Changing a nanobody that faces a bacterial carrier domain, step by step

The target is a carrier domain-containing protein from Pseudonocardiaceae, possibly one domain of a longer chain. Carrier domains are small helical proteins that hold a molecule while partner enzymes work on it.

Target sequence: MSPTTDLAETTKIIVEIFRELLKREDIDHNSSLADLGATSLTAVRIRSRIRSRLGKSIELMDIMDNLRPRELAVVTAGAPEWQGKRR

The binder is a nanobody, a single antibody domain that makes most of its contacts through three loops. Residues are counted straight along each chain, not by an antibody numbering scheme.

Starting binder sequence: QVQLQESGGGLVQAGESLRLSCAASGGTFNIKFVGWFRQAPGKEREFVASITWSSGKTYAMDFVKGRFTISRDNSKNTLYLQMNSLKPEDTAVYYCAAIGYGYSLKAPNGFDYWGQGTQVTVSS

Co-folded model of the target and the binder:
Amino acid sequence: MSPTTDLAETTKIIVEIFRELLKREDIDHNSSLADLGATSLTAVRIRSRIRSRLGKSIELMDIMDNLRPRELAVVTAGAPEWQGKRR
Amino acid sequence: QVQLQESGGGLVQAGESLRLSCAASGGTFNIKFVGWFRQAPGKEREFVASITWSSGKTYAMDFVKGRFTISRDNSKNTLYLQMNSLKPEDTAVYYCAAIGYGYSLKAPNGFDYWGQGTQVTVSS
Repeated sequence: MSPTTDLAETTKIIVEIFRELLKREDIDHNSSLADLGATSLTAVRIRSRIRSRLGKSIELMDIMDNLRPRELAVVTAGAPEWQGKRR
Repeated sequence: QVQLQESGGGLVQAGESLRLSCAASGGTFNIKFVGWFRQAPGKEREFVASITWSSGKTYAMDFVKGRFTISRDNSKNTLYLQMNSLKPEDTAVYYCAAIGYGYSLKAPNGFDYWGQGTQVTVSS
């Protein structure tokens, strides 16, 4: 599929990432990581999942400043494509 | 409540430039992101670019990078989209939209506040 995923799809994927990593089915686009017990390790894992699922390179500070999927999706949609070969 | 009003649309020739404005009012201290979407006839609305209201950090889709610049003027509560090297495929209605810090759930696409749109037509 094309890497030019629209904002609604980006938001949906980020919600799925939050649900998987935090083991919470009740997370939606407006749920804040601050209310969900997320840690700095959570942010690292979110960045990795965004890279693998969406092909986007975002910074850890982007996640710390944008704790809700609807906010993080804006940052992610405009982020550079991941070009690295990191393993 | 935040209100957004676009202006600056019009008809231009391919290769020309156009600057869109979006005036924000009504509780602008609540704005986290403000940005631009566009919708061509028969197409889905697509995100173009946004700016963090407080910091000025910008995020733009790859299809406009190098051609469009988003900026703001805090003293006038106004967002701008400078569009250079316009192409016929940039023809669309352009919408200003915002995400607030509040817990609004009224916008299913994640943006809470929307302007009415301004038409940009690029002829070849």

Nothing here has been tested in the laboratory: the structures, and every effect on binding, are a model's predictions. The site on the target mixes greasy helix residues (Leu7, Val74, Val75, Ala77), acids (Asp62, Asp65, Glu71) and two arginines (Arg68, Arg70). In the starting model, the binder's Lys32 and Lys57 face the acids, its Phe33, Tyr59 and Phe111 cover greasy ground, and its third loop surrounds Arg70. Each step below changes the best design so far, which at first is the starting binder.

So here's the deal with the p.Ser50Gly and p.Phe111Thr variant of Step 1: it is predicted to bind the target far worse, and the starting binder stays in place. Phe111, in the third loop, packs against the target's Leu7 and Val74, while Ser50, in the second loop, only grazes Val74. The model finds no clear placement for the variant. Threonine is smaller and more polar than phenylalanine, so lost greasy contact is a likely reason, though the two replacements can't be separated.

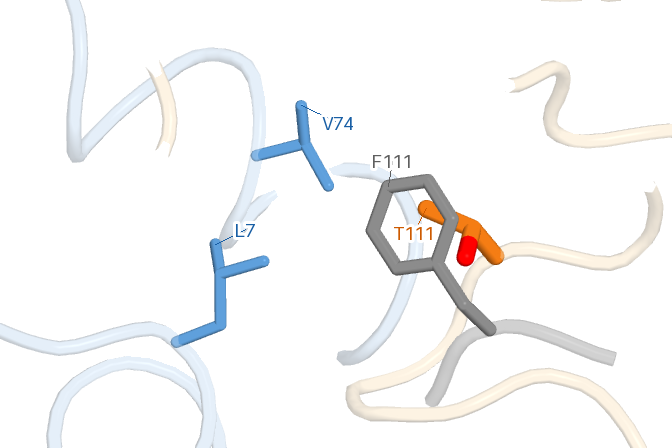
Close-up of p.Phe111Thr beside the target's Leu7 and Val74, with the old side chain gray, the new one orange and the target's residues blue. Dashes in these pictures mark polar contacts in a single prediction; a bond that most other predictions lack is treated as absent in the text.

In Step 2, predicted binding after p.Tyr59Leu, p.Gly110Pro and p.Asp112Phe is far weaker, so the best design so far doesn't change. Tyr59, in the second loop, packs on the target's Val75. In the third loop, Gly110 makes a backbone hydrogen bond to Arg70 and Asp112 a salt bridge to the same arginine. None of these contacts can be placed with confidence afterwards. Phenylalanine has no charge to offer Arg70, which probably hurts, but the blame may be shared.

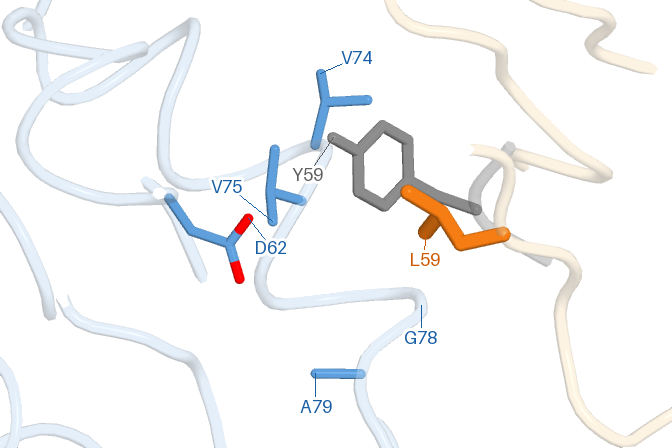
Close-up of p.Tyr59Leu with the target's Asp62, Val74, Val75, Gly78 and Ala79.

Carrying p.Lys32Leu, p.Gly100Leu and p.Gly102Leu in Step 3, the complex is predicted to be far less stable than the best design so far, which is kept. Lys32, in the first loop, has a salt bridge with the target's Glu71 and hydrogen bonds to Asn66 and to the backbone of Asp65. Gly100 and Gly102 each reach Arg70 through their own backbone. The variant has no dependable modelled position. Leucine can't replace lysine's positive charge among these acids, a plausible part of the loss.

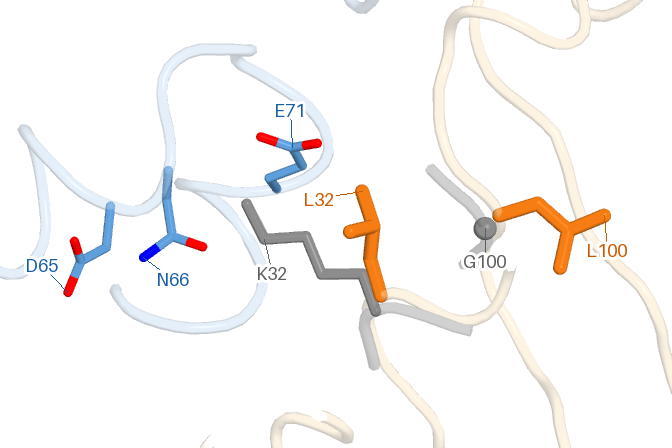
Close-up of p.Lys32Leu and p.Gly100Leu, laid onto the earlier design's pose, with the target's Asp65, Asn66 and Glu71.

Predicted binding of this binder to the target, given p.Phe33Arg and p.Asp112Ala in Step 4, drops sharply, and the starting binder remains the one to beat. Phe33, in the first loop, packs on the target's Asn66, Glu71, Val74 and Val75, and Asp112 pairs with Arg70. The model can't settle on how the variant sits. Alanine has no charge, so the salt bridge can't form, which may explain part of the drop.

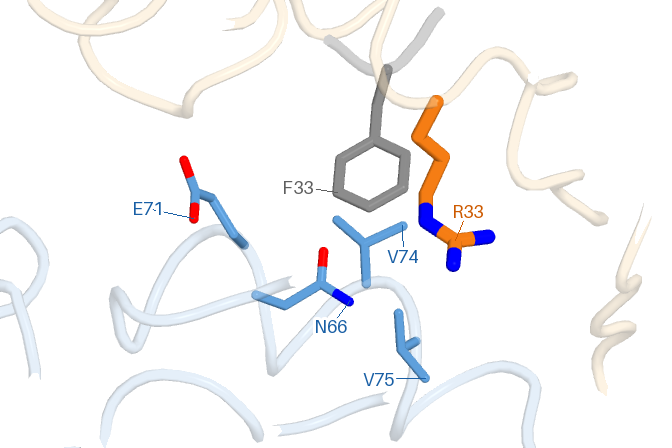
Close-up of p.Phe33Arg with the target's Asn66, Glu71, Val74 and Val75.

So here's the deal with the p.Ser104Leu and p.Phe111Met variant of Step 5: the model expects it to bind the target far worse, and it is set aside. Ser104, in the third loop, has only light contact with the target's Asn30 and Arg70, whereas Phe111 packs on Leu7 and Val74. No reliable pose comes out. Methionine is greasy but not aromatic, so losing the flat ring may matter here.

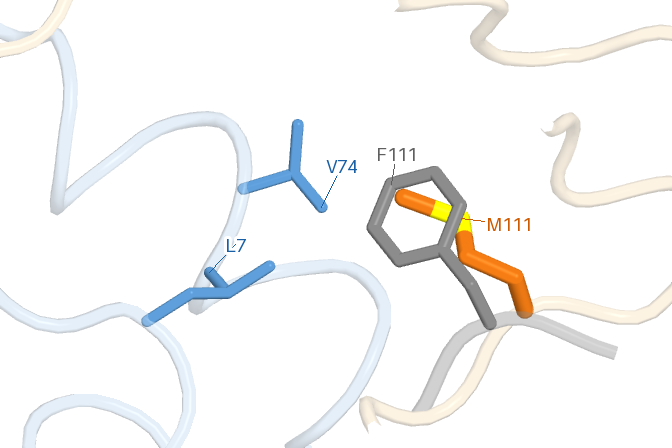
Close-up of p.Phe111Met with the target's Leu7 and Val74.

In Step 6, predicted binding after p.Tyr103Trp, p.Asn109Asp and p.Asp112Gly is much weaker, and the best design so far stands. Tyr103, in the third loop, packs on the target's Arg68 and hydrogen bonds to it. Asn109 lightly touches Leu7, and Asp112 holds Arg70. The variant's contacts can't be read with confidence. Glycine has no side chain with which to answer Arg70's charge, a likely contributor among the three replacements.

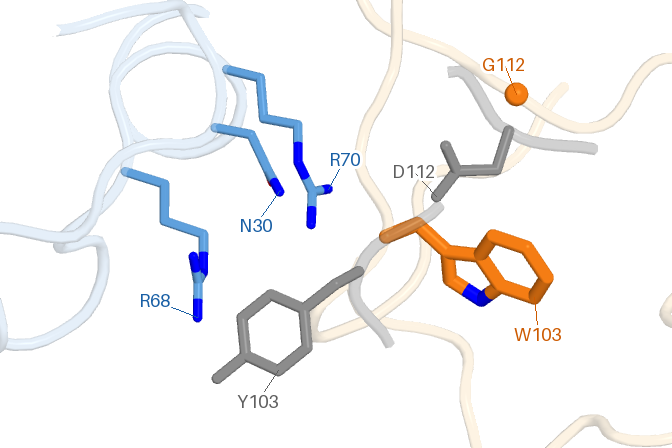
Close-up of p.Tyr103Trp and p.Asp112Gly with the target's Asn30, Arg68 and Arg70.

Carrying p.Phe33Trp and p.Asp112Gly in Step 7, the complex is predicted to be far less stable than the best design so far, so nothing is carried forward. Phe33 covers the target's Asn66, Glu71, Val74 and Val75, and Asp112 again supplies the salt bridge to Arg70. The model gives no trustworthy arrangement. Tryptophan stays aromatic but is bulkier, and it may not fit where phenylalanine does; the lost aspartate could matter as much.

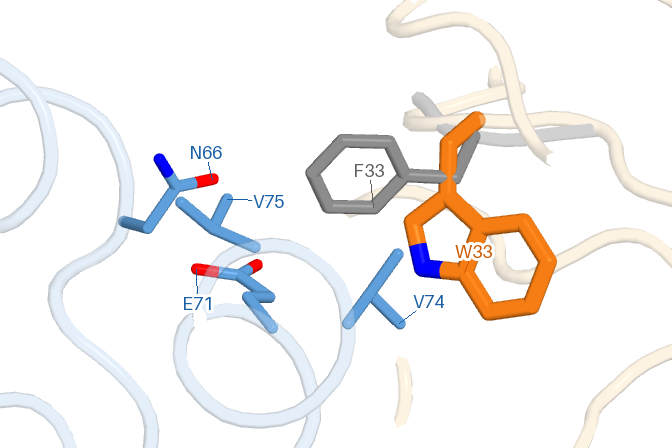
Close-up of p.Phe33Trp, laid onto the earlier design's pose, with the target's Asn66, Glu71, Val74 and Val75.

Predicted binding of this binder to the target, given p.Ser50Leu and p.Tyr59Trp in Step 8, falls a long way, and the starting binder is retained. Both residues are in the second loop: Ser50 sits at the edge of Val74, and Tyr59 packs on Val75. The variant's placement is uncertain. Both new side chains are larger than the old ones, so crowding is a reasonable guess.

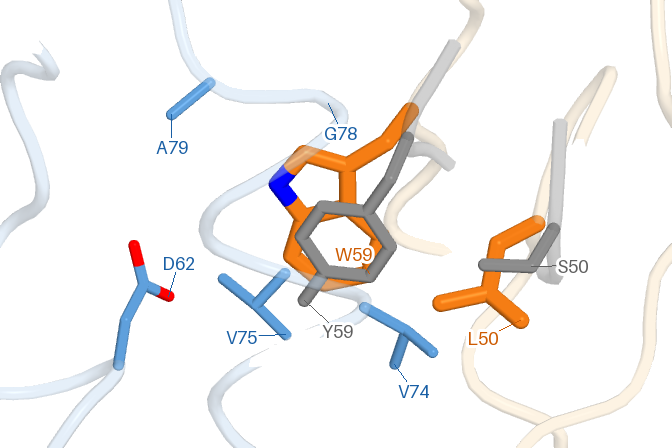
Close-up of p.Tyr59Trp and p.Ser50Leu with the target's Asp62, Val74, Val75, Gly78 and Ala79.

So here's the deal with the p.Gly100Glu and p.Phe111Met variant of Step 9: it is predicted to bind the target worse, and the best design so far is unchanged. Gly100's backbone hydrogen bond to the target's Arg70 gives way to a faint touch by Glu100. Met111 keeps no steady contact where Phe111 had packed on Leu7 and Val74. Losing the aromatic ring probably costs greasy contact, though the change at Gly100 may count too.

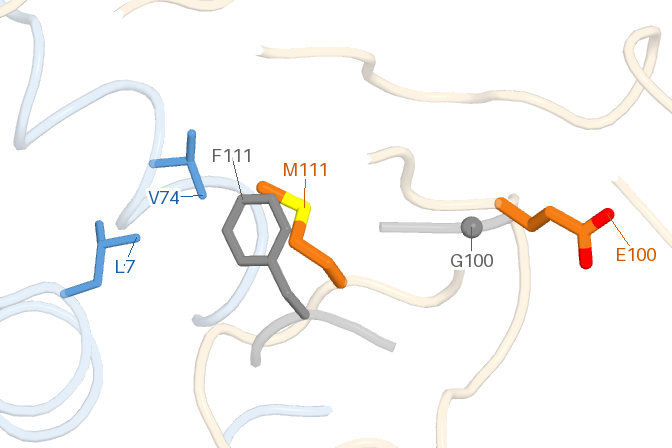
Close-up of p.Phe111Met and p.Gly100Glu with the target's Leu7 and Val74.

In Step 10, predicted binding after p.Tyr103Glu and p.Leu105Gly is far stronger, and this variant becomes the best design so far. Tyr103 gives up its packing and hydrogen bond at the target's Arg68, and Glu103 makes backbone hydrogen bonds to Asn30 and Arg70. Leu105 only brushed Asn30, while Gly105 makes a backbone hydrogen bond to His29. The framework residue Phe47 loses its packing on Ala77. Glutamate's negative charge near two arginines may also help, but the two replacements share the credit.

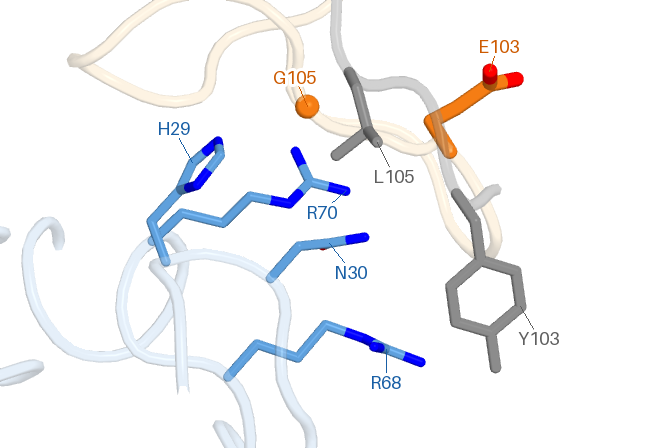
Close-up of p.Tyr103Glu and p.Leu105Gly with the target's His29, Asn30, Arg68 and Arg70.

Carrying p.Pro108Arg, p.Asn109Pro and p.Phe111His in Step 11, the complex is predicted to be far less stable than the best design so far, so the Step 10 binder is kept. All three sit in the third loop, where Pro108 grazes the target's Thr11, Asn109 now packs on Leu7, and Phe111 packs on Leu7 and Val74. The model offers no firm pose. Histidine has a ring but is more polar than phenylalanine, so it may suit this greasy spot less well.

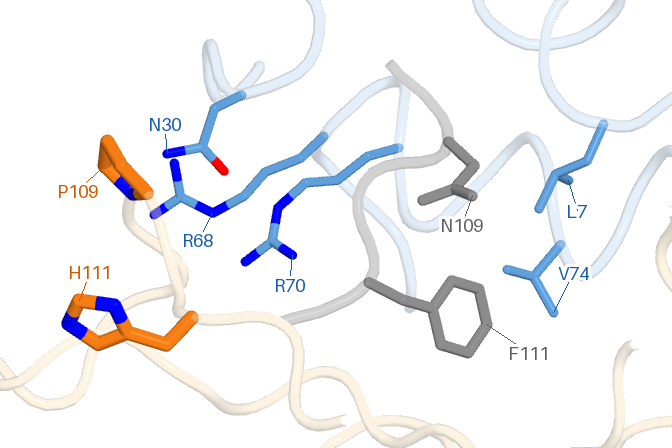
Close-up of p.Asn109Pro and p.Phe111His, laid onto the earlier design's pose, with the target's Leu7, Asn30, Arg68, Arg70 and Val74.

Predicted binding of this binder to the target, given p.Gly105Thr, p.Pro108Val and p.Asn109Arg in Step 12, stays about level, and the Step 10 binder is still the reference. Thr105 loses the backbone bond to the target's His29, Val108 loses its light touch on Thr11, and Arg109 only skims Leu7 and Ala8. Glu103's backbone bonds to Asn30 and Arg70 also go. In exchange, Tyr59 packs on Val74, Gly100 and Gly102 make backbone bonds to Arg68, and the binder's Glu44 no longer sits near the like-charged Asp6. These gains and losses may roughly cancel.

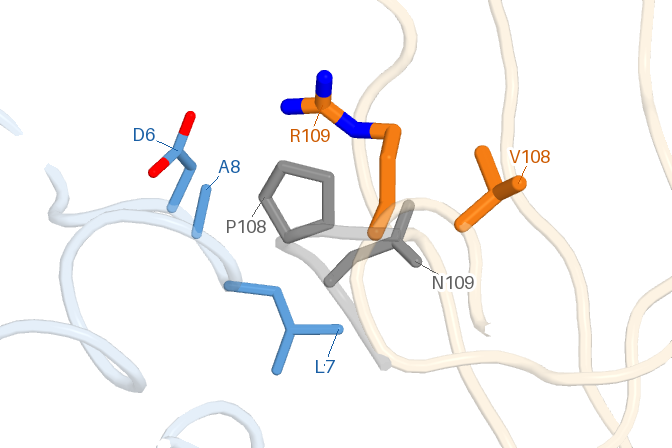
Close-up of p.Asn109Arg and p.Pro108Val with the target's Asp6, Leu7 and Ala8.

So here's the deal with the p.Tyr59Leu, p.Gly100Val and p.Phe111Arg variant of Step 13: it is predicted to bind the target far worse, and it goes no further. Tyr59 packs on the target's Val75, Gly100 now barely meets Arg70, and Phe111 packs on Leu7 and Val74. The variant can't be positioned with confidence. Arginine puts a charge where the target is greasy, a probable cost, though not one that can be isolated.

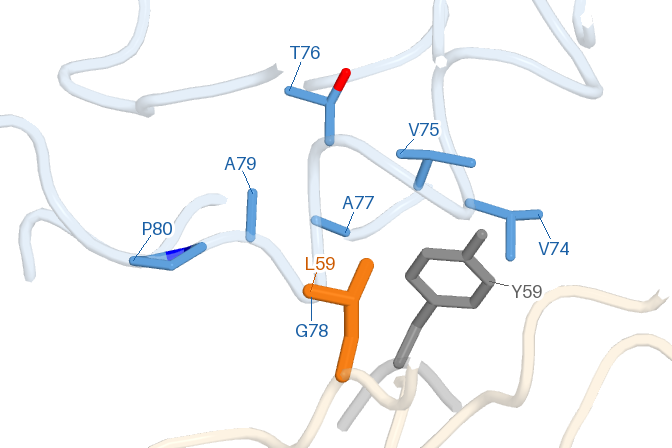
Close-up of p.Tyr59Leu, laid onto the earlier design's pose, with the target's Val74, Val75, Thr76, Ala77, Gly78, Ala79 and Pro80.

In Step 14, predicted binding after p.Phe33Leu, p.Ile99Met and p.Phe111Trp is weaker, so the Step 10 binder stays ahead. Leu33 still packs on the target's Val74 but loses Glu71 and Val75. Met99 keeps Ile99's packing on Arg70 and adds Glu71. Trp111 keeps Val74 but loses Leu7. Lys32's hydrogen bond to Asn66 and Glu103's backbone bonds to Asn30 and Arg70 also disappear. Leucine is smaller than phenylalanine, which fits its narrower contact.

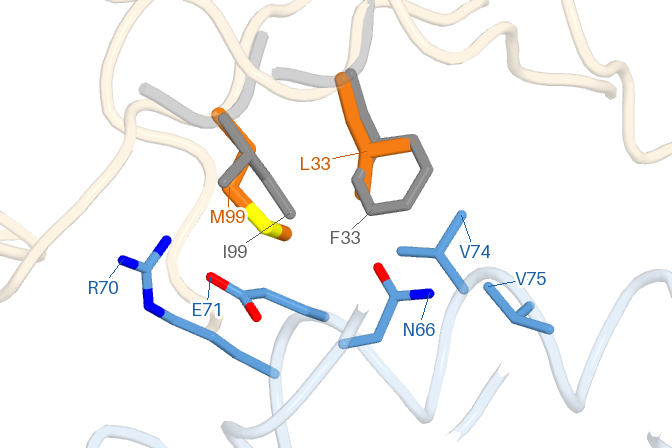
Close-up of p.Phe33Leu and p.Ile99Met with the target's Asn66, Arg70, Glu71, Val74 and Val75.

Carrying p.Lys57Trp, p.Tyr59Ile and p.Ser104Asn in Step 15, the complex is predicted to be far less stable than the best design so far, which doesn't change. Lys57, in the second loop, has a salt bridge with the target's Asp62, and Trp57 merely grazes Val75. Ile59 packs on Val74 and Gly78 instead of Val75. Asn104 keeps Ser104's backbone bond to Asn30, and Glu44 moves away from the like-charged Asp6. Tryptophan's lack of charge beside Asp62 is a likely part of the loss.

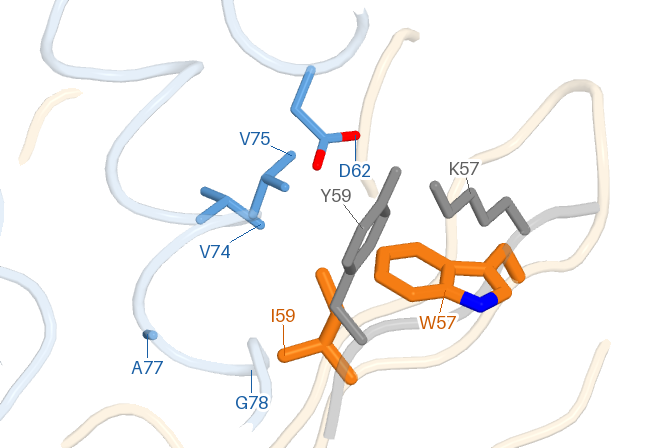
Close-up of p.Tyr59Ile and p.Lys57Trp with the target's Asp62, Val74, Val75, Ala77 and Gly78.

Predicted binding of this binder to the target, given p.Tyr59Phe, p.Asn109Gly and p.Gly110Leu in Step 16, rises, and this variant becomes the best design so far. Phe59 still packs on the target's Val75, and Leu110 keeps Gly110's backbone bond to Arg70. Gly109 trades packing on Leu7 for light touches on Leu7, Ala8 and Thr11. Elsewhere, Glu103 swaps a backbone bond to Asn30 for one to Arg68, Gly105 adds one to Asn30, and Pro108 now packs on Thr11. Phenylalanine keeps tyrosine's ring without its polar hydroxyl, which may suit Val75, but no single replacement can claim the gain.

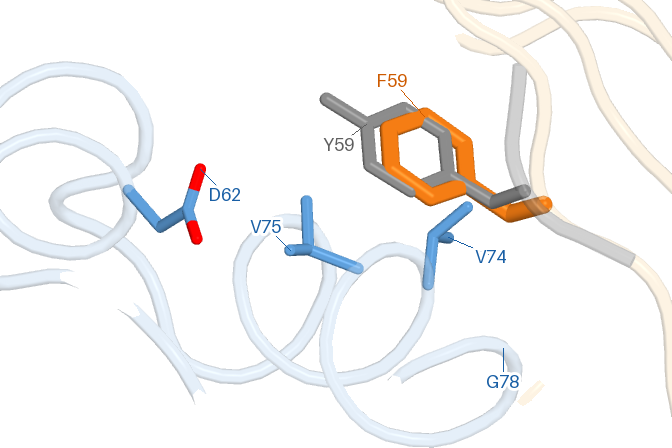
Close-up of p.Tyr59Phe with the target's Asp62, Val74, Val75 and Gly78.

The Step 16 binder is the best overall, and it is predicted to bind far better than the starting one. It carries p.Tyr59Phe, p.Tyr103Glu, p.Leu105Gly, p.Asn109Gly and p.Gly110Leu.

Best binder sequence: QVQLQESGGGLVQAGESLRLSCAASGGTFNIKFVGWFRQAPGKEREFVASITWSSGKTFAMDFVKGRFTISRDNSKNTLYLQMNSLKPEDTAVYYCAAIGYGESGKAPGLFDYWGQGTQVTVSS

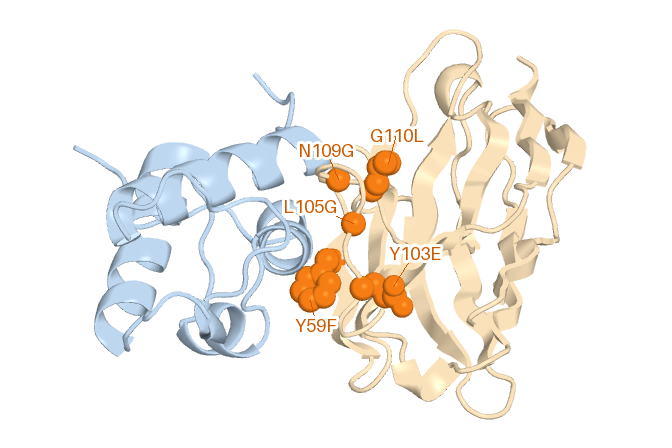
The whole final complex, with the target in pale blue, the binder in pale orange and the side chains that differ from the start as orange spheres.

What does this target want from a binder? Every step combined replacements, so these lessons are what the predictions favor, not proven rules. They favor phenylalanine at 111, against Leu7 and Val74: threonine, methionine, histidine, arginine and tryptophan all appear in weaker variants. Phenylalanine also looks best at 33, where arginine, tryptophan and leucine do no better. Position 59 seems to want a single aromatic ring facing Val75, with phenylalanine or tyrosine preferable to leucine, isoleucine or tryptophan.

Charge matters around that greasy center. The predictions favor keeping Lys32 near Glu71, Lys57 near Asp62 and Asp112 against Arg70, since each variant that removes one of these charges is far weaker. Glu103 and Gly105 arrive together in a much stronger design, with backbone bonds to the loop at His29 and Asn30 and to Arg70, though threonine at 105 appears in a variant that holds level. Gly100 is best left alone, as leucine, glutamate and valine there all come with losses. Position 110 accepts leucine, while proline appears only in a far weaker variant. Position 109 looks tolerant, with glycine in the best design and arginine in one that holds level. Above all, avoid putting charge or extra polarity on the greasy patch, or taking charge away from the salt bridges.